The nanobody covers a surface of a bacterial MbtH-like domain-containing protein formed by a few strands, a neighboring helix and the loops around them. Exposed tryptophans and aliphatic side chains lie there among charged groups. All structures are computed, and every effect on binding is a model's prediction rather than a measurement.

Target sequence: MAWDDPDQRLLVVINDEEQYSIWPAYKPIPAGWRAEGMEGNKADCLAHIERVWTDMRPLSLRKTLDAVQ

Starting nanobody, numbered sequentially rather than by an antibody scheme: QVQLQESGGGLVQPGGSLRLSCAASGLIDFILVASWYRQAPGKERELVATTSSTAKKSQYADSVKGRFTISRDNAKNTVSLQMNSLKPEDTAVYYCNLYVFGDGIGSYYWGQGTQVTVSS

Predicted starting complex, target first:
């Protein structure tokens, strides 16, 4: 798999719940996900995700909790 | 694929402490997000705590802030919940929930649950 290769080019992807993942740059992005904009090797993509994913609660849950408070 | 083994639940008096543990095994490259949920009888499952891949960012339900601490050991694929100053309203089945990257774009896995009972 592409994740075995530390030099494999990956994309940071995001879904409609504002959850993040990584994906091989050569493969079509699966339905429900889109390119976030960052790409690079595995380590750089994961470091990016750690930096930018500040609220890890799924978006639908956040909306429910914010509406009550 | 991935299997989660929860432990550490039990019966404890109010004011007591418990430490829950969740050990993940199987085809795991990386646990991107780790969470604990709980469900009391007759209630919806609610998020208790969640933490990032480095454990440097953690979020808690307001009802447990200051009392519960989520932690993780990435080398052992283990996630823990330290529960202090327990109250009867903390009584619930506690579920480990892991967002795992390994075989595909990412999948959530759930444990079977561990019972926590806080009663005098």
């Amino acid at each position: 798999m592409a994740w075995d290769d530390p030099d494999q080019r990956l994309l940071v992807v995001i879904n409609d719940e504002e959850q993040y993942s990584i994906w091989p740059a050569y493969k079509p992005i699966p339905a429900g996900w889109r390119a976030e904009g960052m790409e690079g090797n595995k380590a750089d993509c994961l470091a990016h995700i750690e930096r930018v994913w500040t609220d890890m609660r799924p978006l639908s849950l956040r909306k429910t909790l914010d509406a009550v408070q | 694929q991935v299997q989660l083994q929860e432990s550490g639940g039990g019966l404890v008096q109010p004011g007591g402490s418990l430490r829950l543990s969740c050990a993940a095994s199987g085809l795991i490259d990386f646990i991107l997000v780790a969470s604990w949920y709980r469900q009391a009888p007759g209630k919806e499952r609610e998020l208790v705590a969640t933490t990032s891949s480095t454990a440097k960012k953690s979020q808690y339900a307001d009802s447990v802030k200051g009392r519960f601490t989520i932690s993780r050991d990435n080398a052992k694929n283990t996630v823990s919940l330290q529960m202090n100053s327990l109250k009867p309203e903390d009584t619930a089945v506690y579920y480990c929930n892991l967002y795992v990257f390994g075989d595909g774009i990412g999948s959530y896995y759930w444990g079977q649950g561990t019972q926590v009972t806080v009663s005098s």

The starting sequence is the first working design. The first replacement is D29G in CDR1, where the aspartate forms a salt bridge with target Lys42 and rests against Trp3. Predicted binding is about the same. Glycine only grazes Trp3 and cannot pair with the lysine, so the salt bridge seems to contribute little. Asp29 stays.

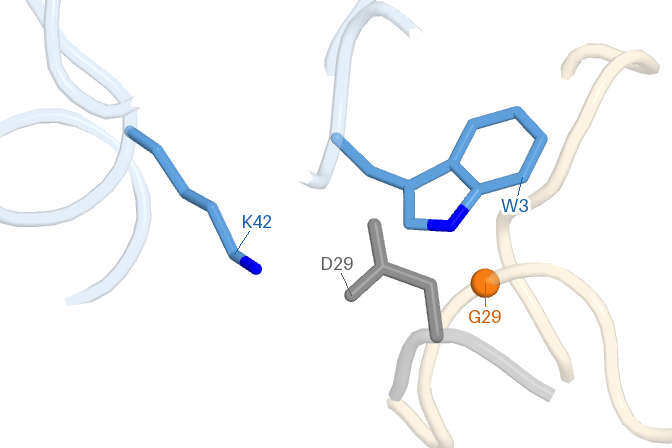
D29G beside target Trp3 and Lys42, with the old side chain in gray, the new one in orange and target residues in blue. Dashes in these pictures mark polar contacts in a single prediction; the text goes by what most predictions agree on, which may be fewer bonds.

K57R alters a CDR2 lysine that lies against target Glu50 and hydrogen-bonds to the backbone of Glu50 and Trp53. The calculation has no real preference, and lysine remains. Arginine keeps the Glu50 backbone bond and leans on target Thr54, apparently doing a similar job.

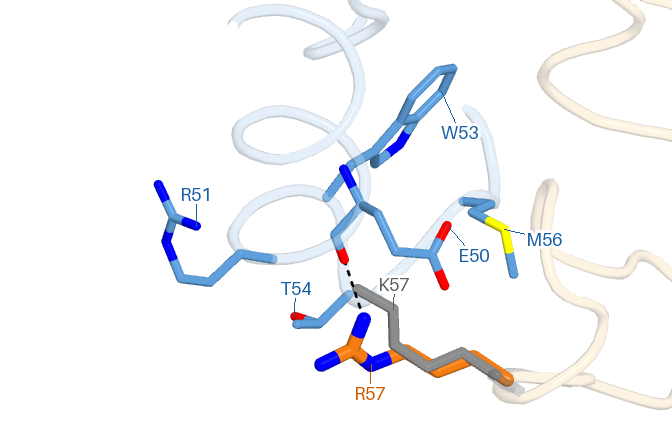
K57R with target Glu50, Trp53 and Thr54.

F30Y adds a hydroxyl to the CDR1 ring that sits on Leu46 of the target helix. This leaves predicted binding essentially unchanged and is not kept. Tyrosine covers the same leucine, and its hydroxyl finds no evident partner.

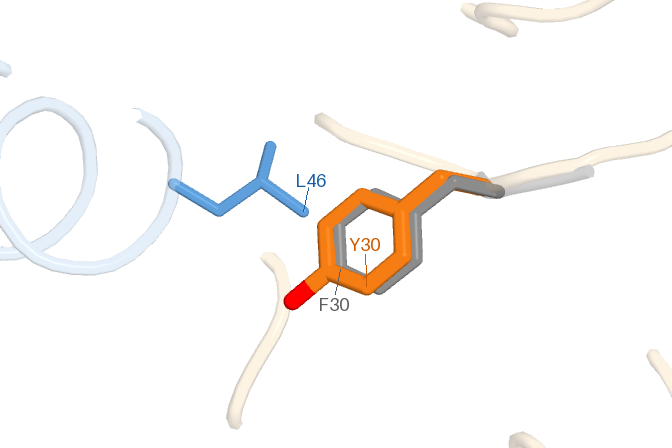
F30Y next to target Leu46.

In CDR2, S52K replaces a serine that hydrogen-bonds to target Glu50 and touches Met56. The variant is predicted to bind more weakly and is dropped. The model cannot place it reliably on the target. Although lysine complements the glutamate's charge, it may be too long for this spot.

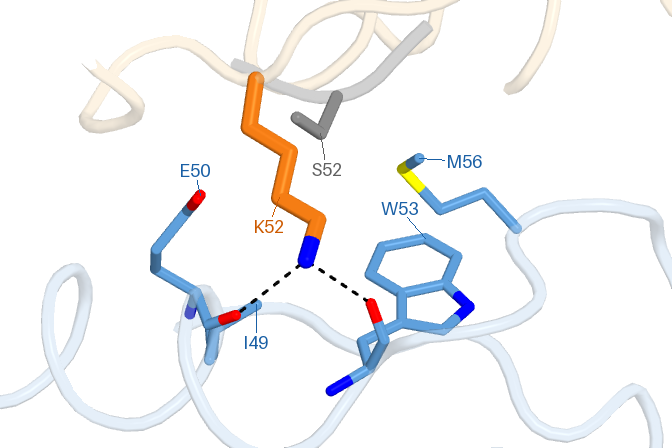
S52K near target Glu50 and Met56.

L32F changes a CDR1 leucine that packs against target Trp53. The replacement is predicted to boost binding and enters the working design. Phenylalanine retains Trp53 and also reaches Ser21, Leu46 and Ile49. The larger ring probably fills a mostly hydrophobic hollow between strand and helix that leucine only partly occupies.

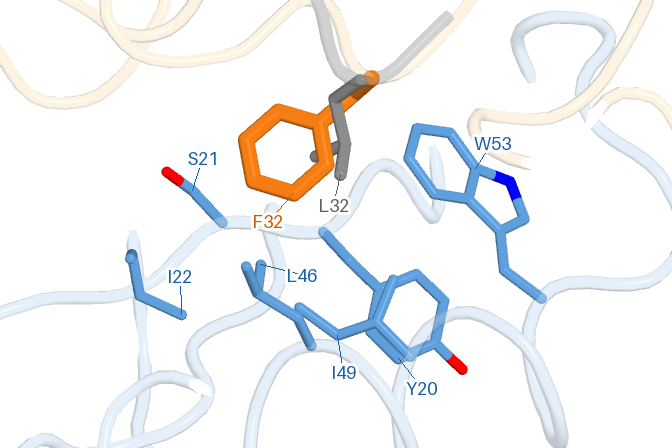
L32F among target Ser21, Leu46, Ile49 and Trp53.

The next variant combines F30Y, S53A and Y99H. Binder Phe30 rests on target Leu46, Ser53 in CDR2 hydrogen-bonds to Glu50, and Tyr99 in CDR3 bonds to the Tyr20 backbone while packing on Trp53. The calculation disfavors the combination, which is set aside. The nanobody shifts: Tyr30 moves to target Trp3, His99 moves to Trp33, Ala53 has no lasting contact, and Phe32 leaves Leu46. Since F30Y alone was neutral earlier, the other two replacements are likelier causes, but they cannot be separated.

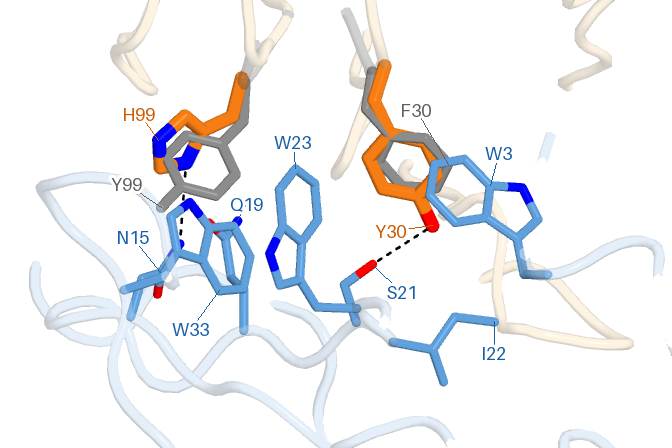
Y99H and F30Y near target Trp3 and Trp33, with the old binder laid onto the new pose.

Y108L swaps out a CDR3 tyrosine that both packs against and hydrogen-bonds to Gln19, on a target strand. Weaker binding is predicted, so tyrosine stays. Leucine only brushes Gln19 and Pro58, presumably because it lacks the ring's reach and has no polar group to offer the amide.

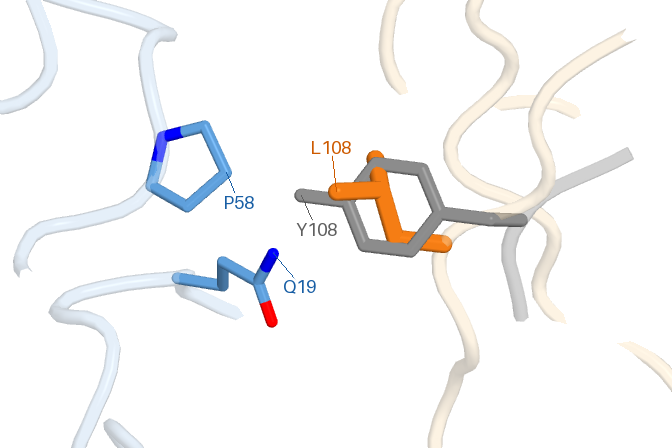
Y108L with target Gln19 and Pro58.

K57N shortens the CDR2 lysine that contacts target Glu50 and the Trp53 backbone. It is predicted to diminish binding and is not adopted. Asparagine touches target Thr54 but makes neither backbone hydrogen bond. Arginine kept such a bond and was tolerated, which suggests that a link to the target backbone matters here.

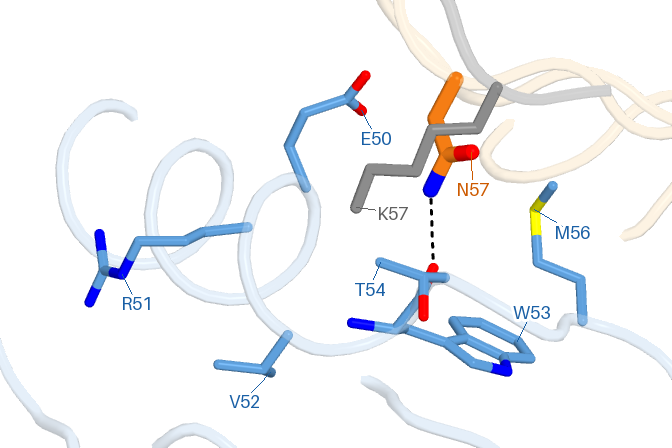
K57N near target Glu50, Trp53 and Thr54.

F32N, D103I and G104A come together. Binder Phe32 occupies the hollow by target Leu46, Ile49 and Trp53, while in CDR3 Asp103 has no stable contact and Gly104 skims Trp23. This variant is predicted to bind far more weakly and is discarded. Asn32 makes only glancing contact with target Tyr20, Ile49 and Trp53, and Ile103 and Ala104 merely graze Trp3 and Trp23, respectively. Trading the ring for a small polar group is a plausible cause, though it is not tested alone.

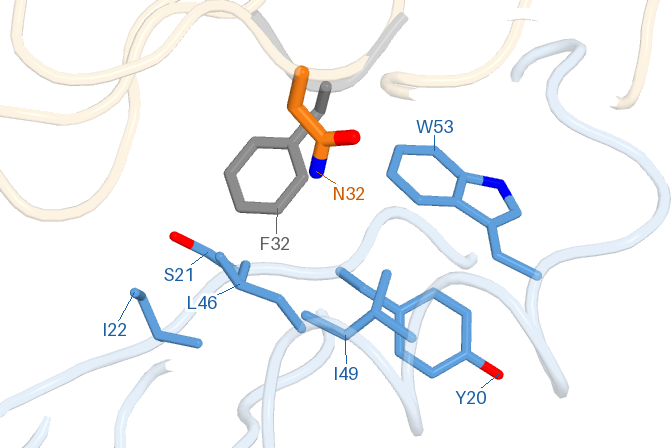
F32N among target Tyr20, Leu46, Ile49 and Trp53.

Another variant joins F30Y, S52N and G106A. Binder Phe30 lies on target Leu46, Ser52 contacts Glu50 and Met56, and Gly106 in CDR3 has no persistent partner. The calculation strongly favors it, and all three replacements pass into the working design. Tyr30 stays on Leu46, Asn52 keeps Met56 but gives up the Glu50 hydrogen bond, and the Ala106 backbone bonds to target Ser21. Binder Tyr99 gains packing on Tyr20, while Lys57 now bonds to the backbone of target Arg51. Alanine may steady the loop against the strand, but no single replacement can be credited.

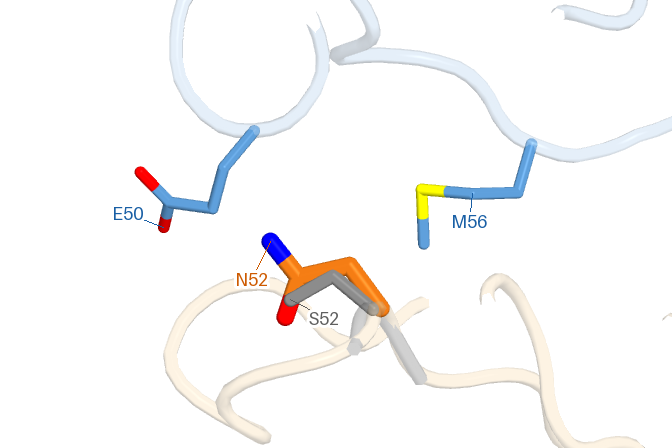
S52N beside target Glu50 and Met56.

T51V removes the hydroxyl from a CDR2 threonine at the margin of target Met56. The prediction hardly moves, and threonine is retained. Valine is similar in shape and just as distant from Met56, so the position appears peripheral.

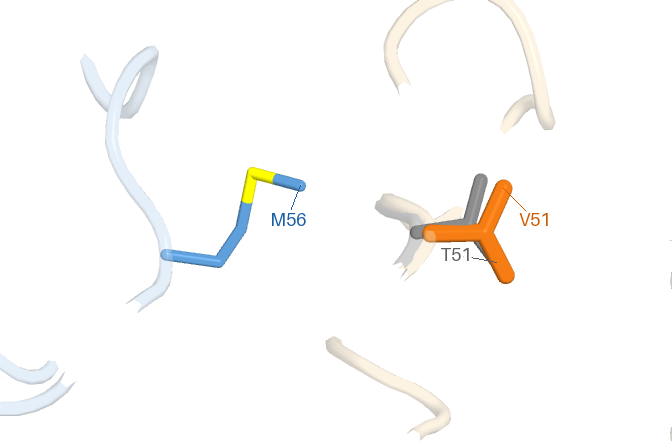
T51V near target Met56.

Q59N, Y99V and F101W are made at once. Gln59 in CDR2 hydrogen-bonds to target Asp55 and the Met56 backbone. In CDR3, Tyr99 engages target Gln19, Tyr20 and Trp53, and Phe101 packs on Trp3 and Ile22. Binding is predicted to diminish sharply, and the variant is dropped. No dependable pose emerges. The shorter side chains may fall short of their partners, or tryptophan may crowd its site, but the individual effects are unknown.

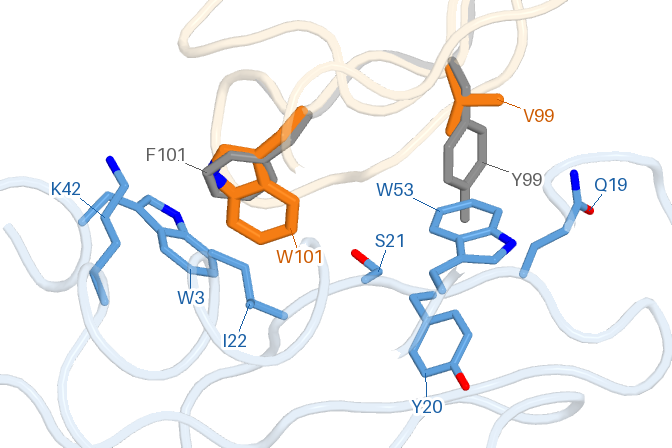
Y99V and F101W near target Trp3, Tyr20, Ile22 and Trp53, with the variant laid onto the earlier design's pose.

I105F enlarges a CDR3 isoleucine that nestles against target Ser21, Trp23 and Trp33. The variant is predicted to bind more weakly, so isoleucine stays. Phenylalanine still meets both tryptophans and touches target Pro30, but no longer packs on Ser21. A flat ring may fit this groove less closely than a compact, branched side chain.

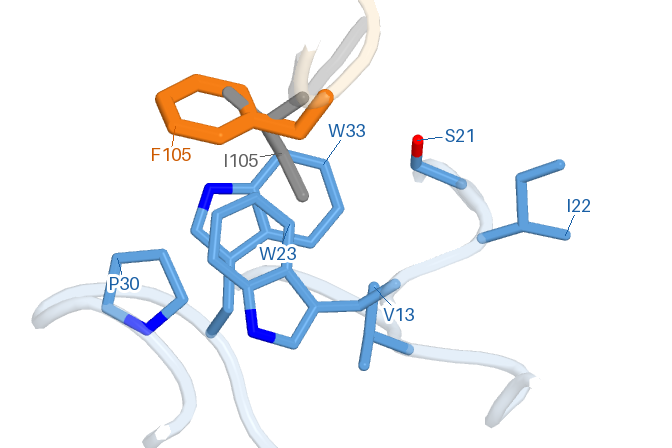
I105F among target Ser21, Trp23, Pro30 and Trp33.

F101L trims the CDR3 side chain that packs on target Trp3 and Ile22. Tighter binding is predicted, and leucine joins the working design. It keeps both partners, while binder Asp29 settles against Trp3 and the backbone bond to Trp3 passes from Asp103 to Gly102. The smaller hydrophobic group may let the loops sit more comfortably around the tryptophan.

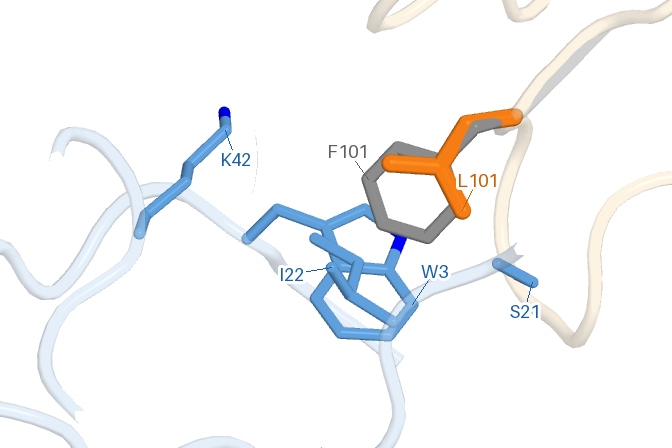
F101L with target Trp3 and Ile22.

Next door, G102F puts a ring on the glycine whose backbone hydrogen-bonds to target Trp3. The calculation is indifferent, and glycine remains. The bond disappears and phenylalanine only skims target Met1 and Trp3, suggesting that the bond is dispensable and the ring has little to pack against.

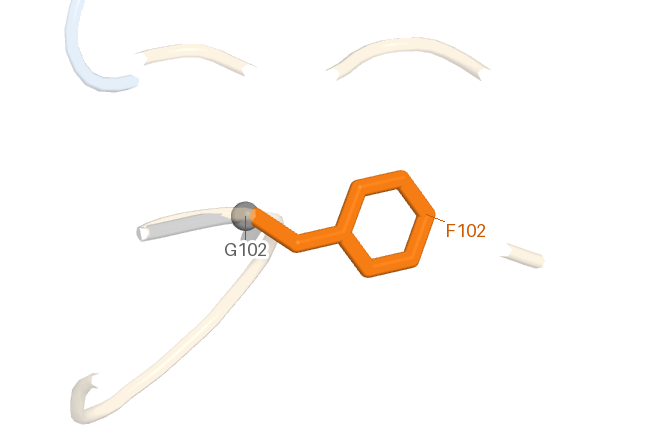
G102F, with no target residue close enough to be drawn.

F32Q, T54F and K56Y span CDR1 and CDR2. Binder Phe32 fills the hollow beside target Trp53, binder Thr54 hydrogen-bonds to and packs on Glu50, and Lys56 barely reaches that glutamate. The set is heavily disfavored by the calculation and is not kept. No trustworthy pose is found. A polar residue at binder position 32 again accompanies a large loss, although a bulky ring with no hydroxyl for Glu50 at position 54 could also be responsible.

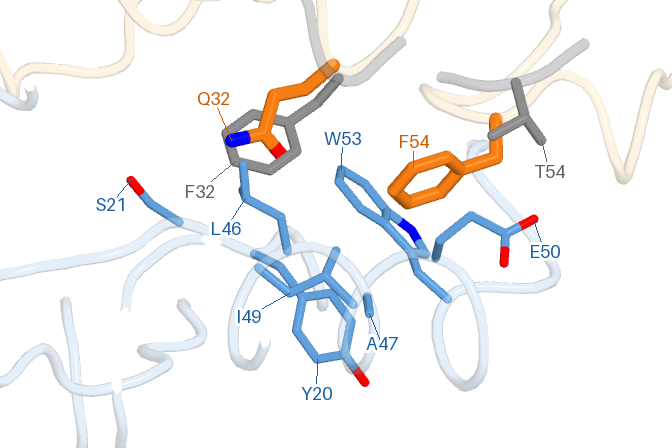
F32Q and T54F near target Leu46, Ile49, Glu50 and Trp53, with the variant laid onto the earlier design's pose.

L101K introduces a charge where the CDR3 leucine meets target Trp3 and Ile22. It is predicted to diminish binding, and leucine is retained. Lysine reaches the same partners, but binder Asp29 and Gly102 lose their hold on Trp3. This nonpolar patch probably accommodates a charged group poorly.

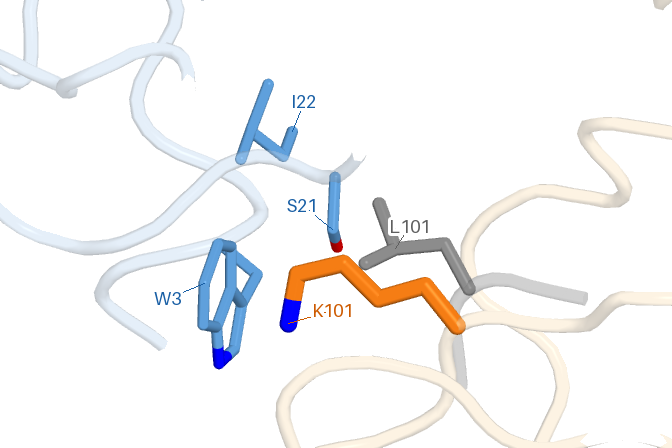
L101K with target Trp3 and Ile22.

K57N returns in the current working design, where the CDR2 lysine bonds to the backbone of target Arg51 and rests on target Thr54. This time predicted binding is about level, and lysine stays. Asparagine now hydrogen-bonds to the backbone of target Thr54 and packs on Met56. Finding a substitute backbone bond may be why the same replacement is tolerated in these surroundings.

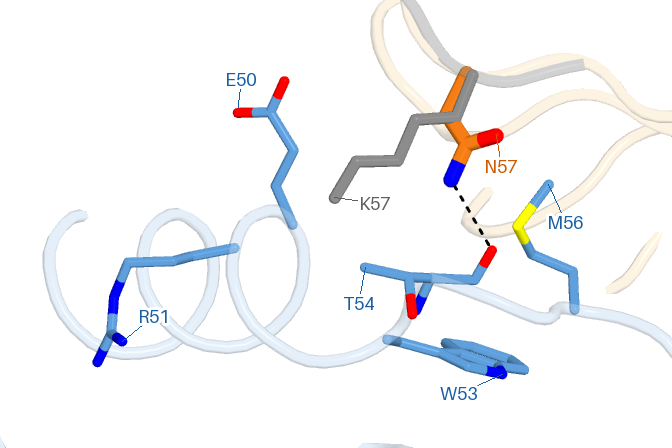
K57N near target Arg51, Thr54 and Met56.

Y30P replaces the CDR1 ring that lies on target Leu46. Much weaker binding is predicted, and tyrosine is kept. Proline makes no lasting contact, binder Asp29 and Leu101 come away from Trp3, and Phe32 loses Ser21. Besides uncovering Leu46, proline likely bends the loop in a way that unsettles its neighbors.

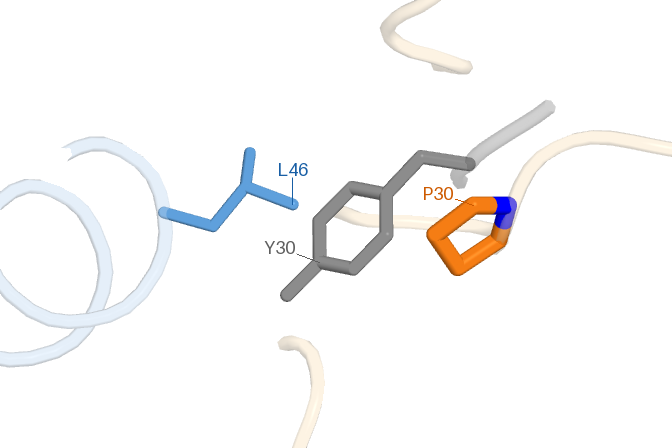
Y30P next to target Leu46.

The best design overall carries F30Y, L32F, S52N, F101L and G106A. It is predicted to bind far more tightly than the start, with a confidently modelled interface.

Final sequence: QVQLQESGGGLVQPGGSLRLSCAASGLIDYIFVASWYRQAPGKERELVATTNSTAKKSQYADSVKGRFTISRDNAKNTVSLQMNSLKPEDTAVYYCNLYVLGDGIASYYWGQGTQVTVSS

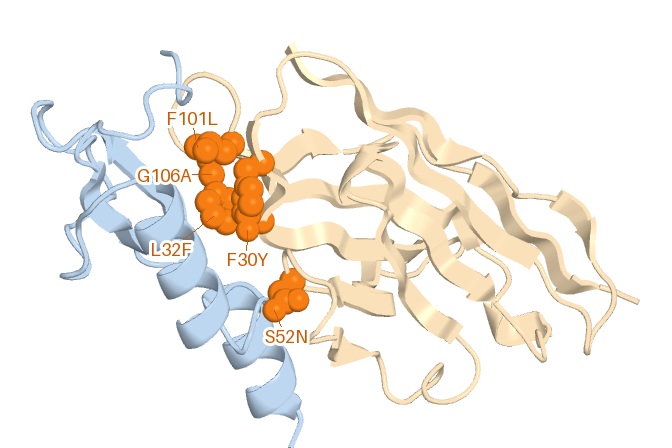
The final complex, with the target in pale blue, the binder in pale orange and side chains that differ from the start as orange spheres.

On this target, the predictions favor hydrophobic side chains sized to each site. In CDR1, that means phenylalanine at binder position 32 for the hollow formed by target Ser21, Leu46, Ile49 and Trp53, and an aromatic ring at 30 over Leu46. In CDR3, they prefer leucine at 101 against target Trp3 and Ile22, isoleucine at 105 by Trp23 and Trp33, and tyrosine at 108 for Gln19. Asn52 and Ala106 are favored as part of a group with Tyr30.

Position 57 appears to need a side chain that can hydrogen-bond to the target backbone. Binder Thr54, Gln59 and Tyr99 bond to target Glu50, Asp55 and the Tyr20 backbone, respectively, and seem worth keeping, though they were changed only in combinations. Positions 29, 51 and 102 tolerate the replacements tried. The calculations argue against proline at 30, lysine at 52 or 101, phenylalanine at 105, leucine at 108 and, less directly, polar side chains at 32.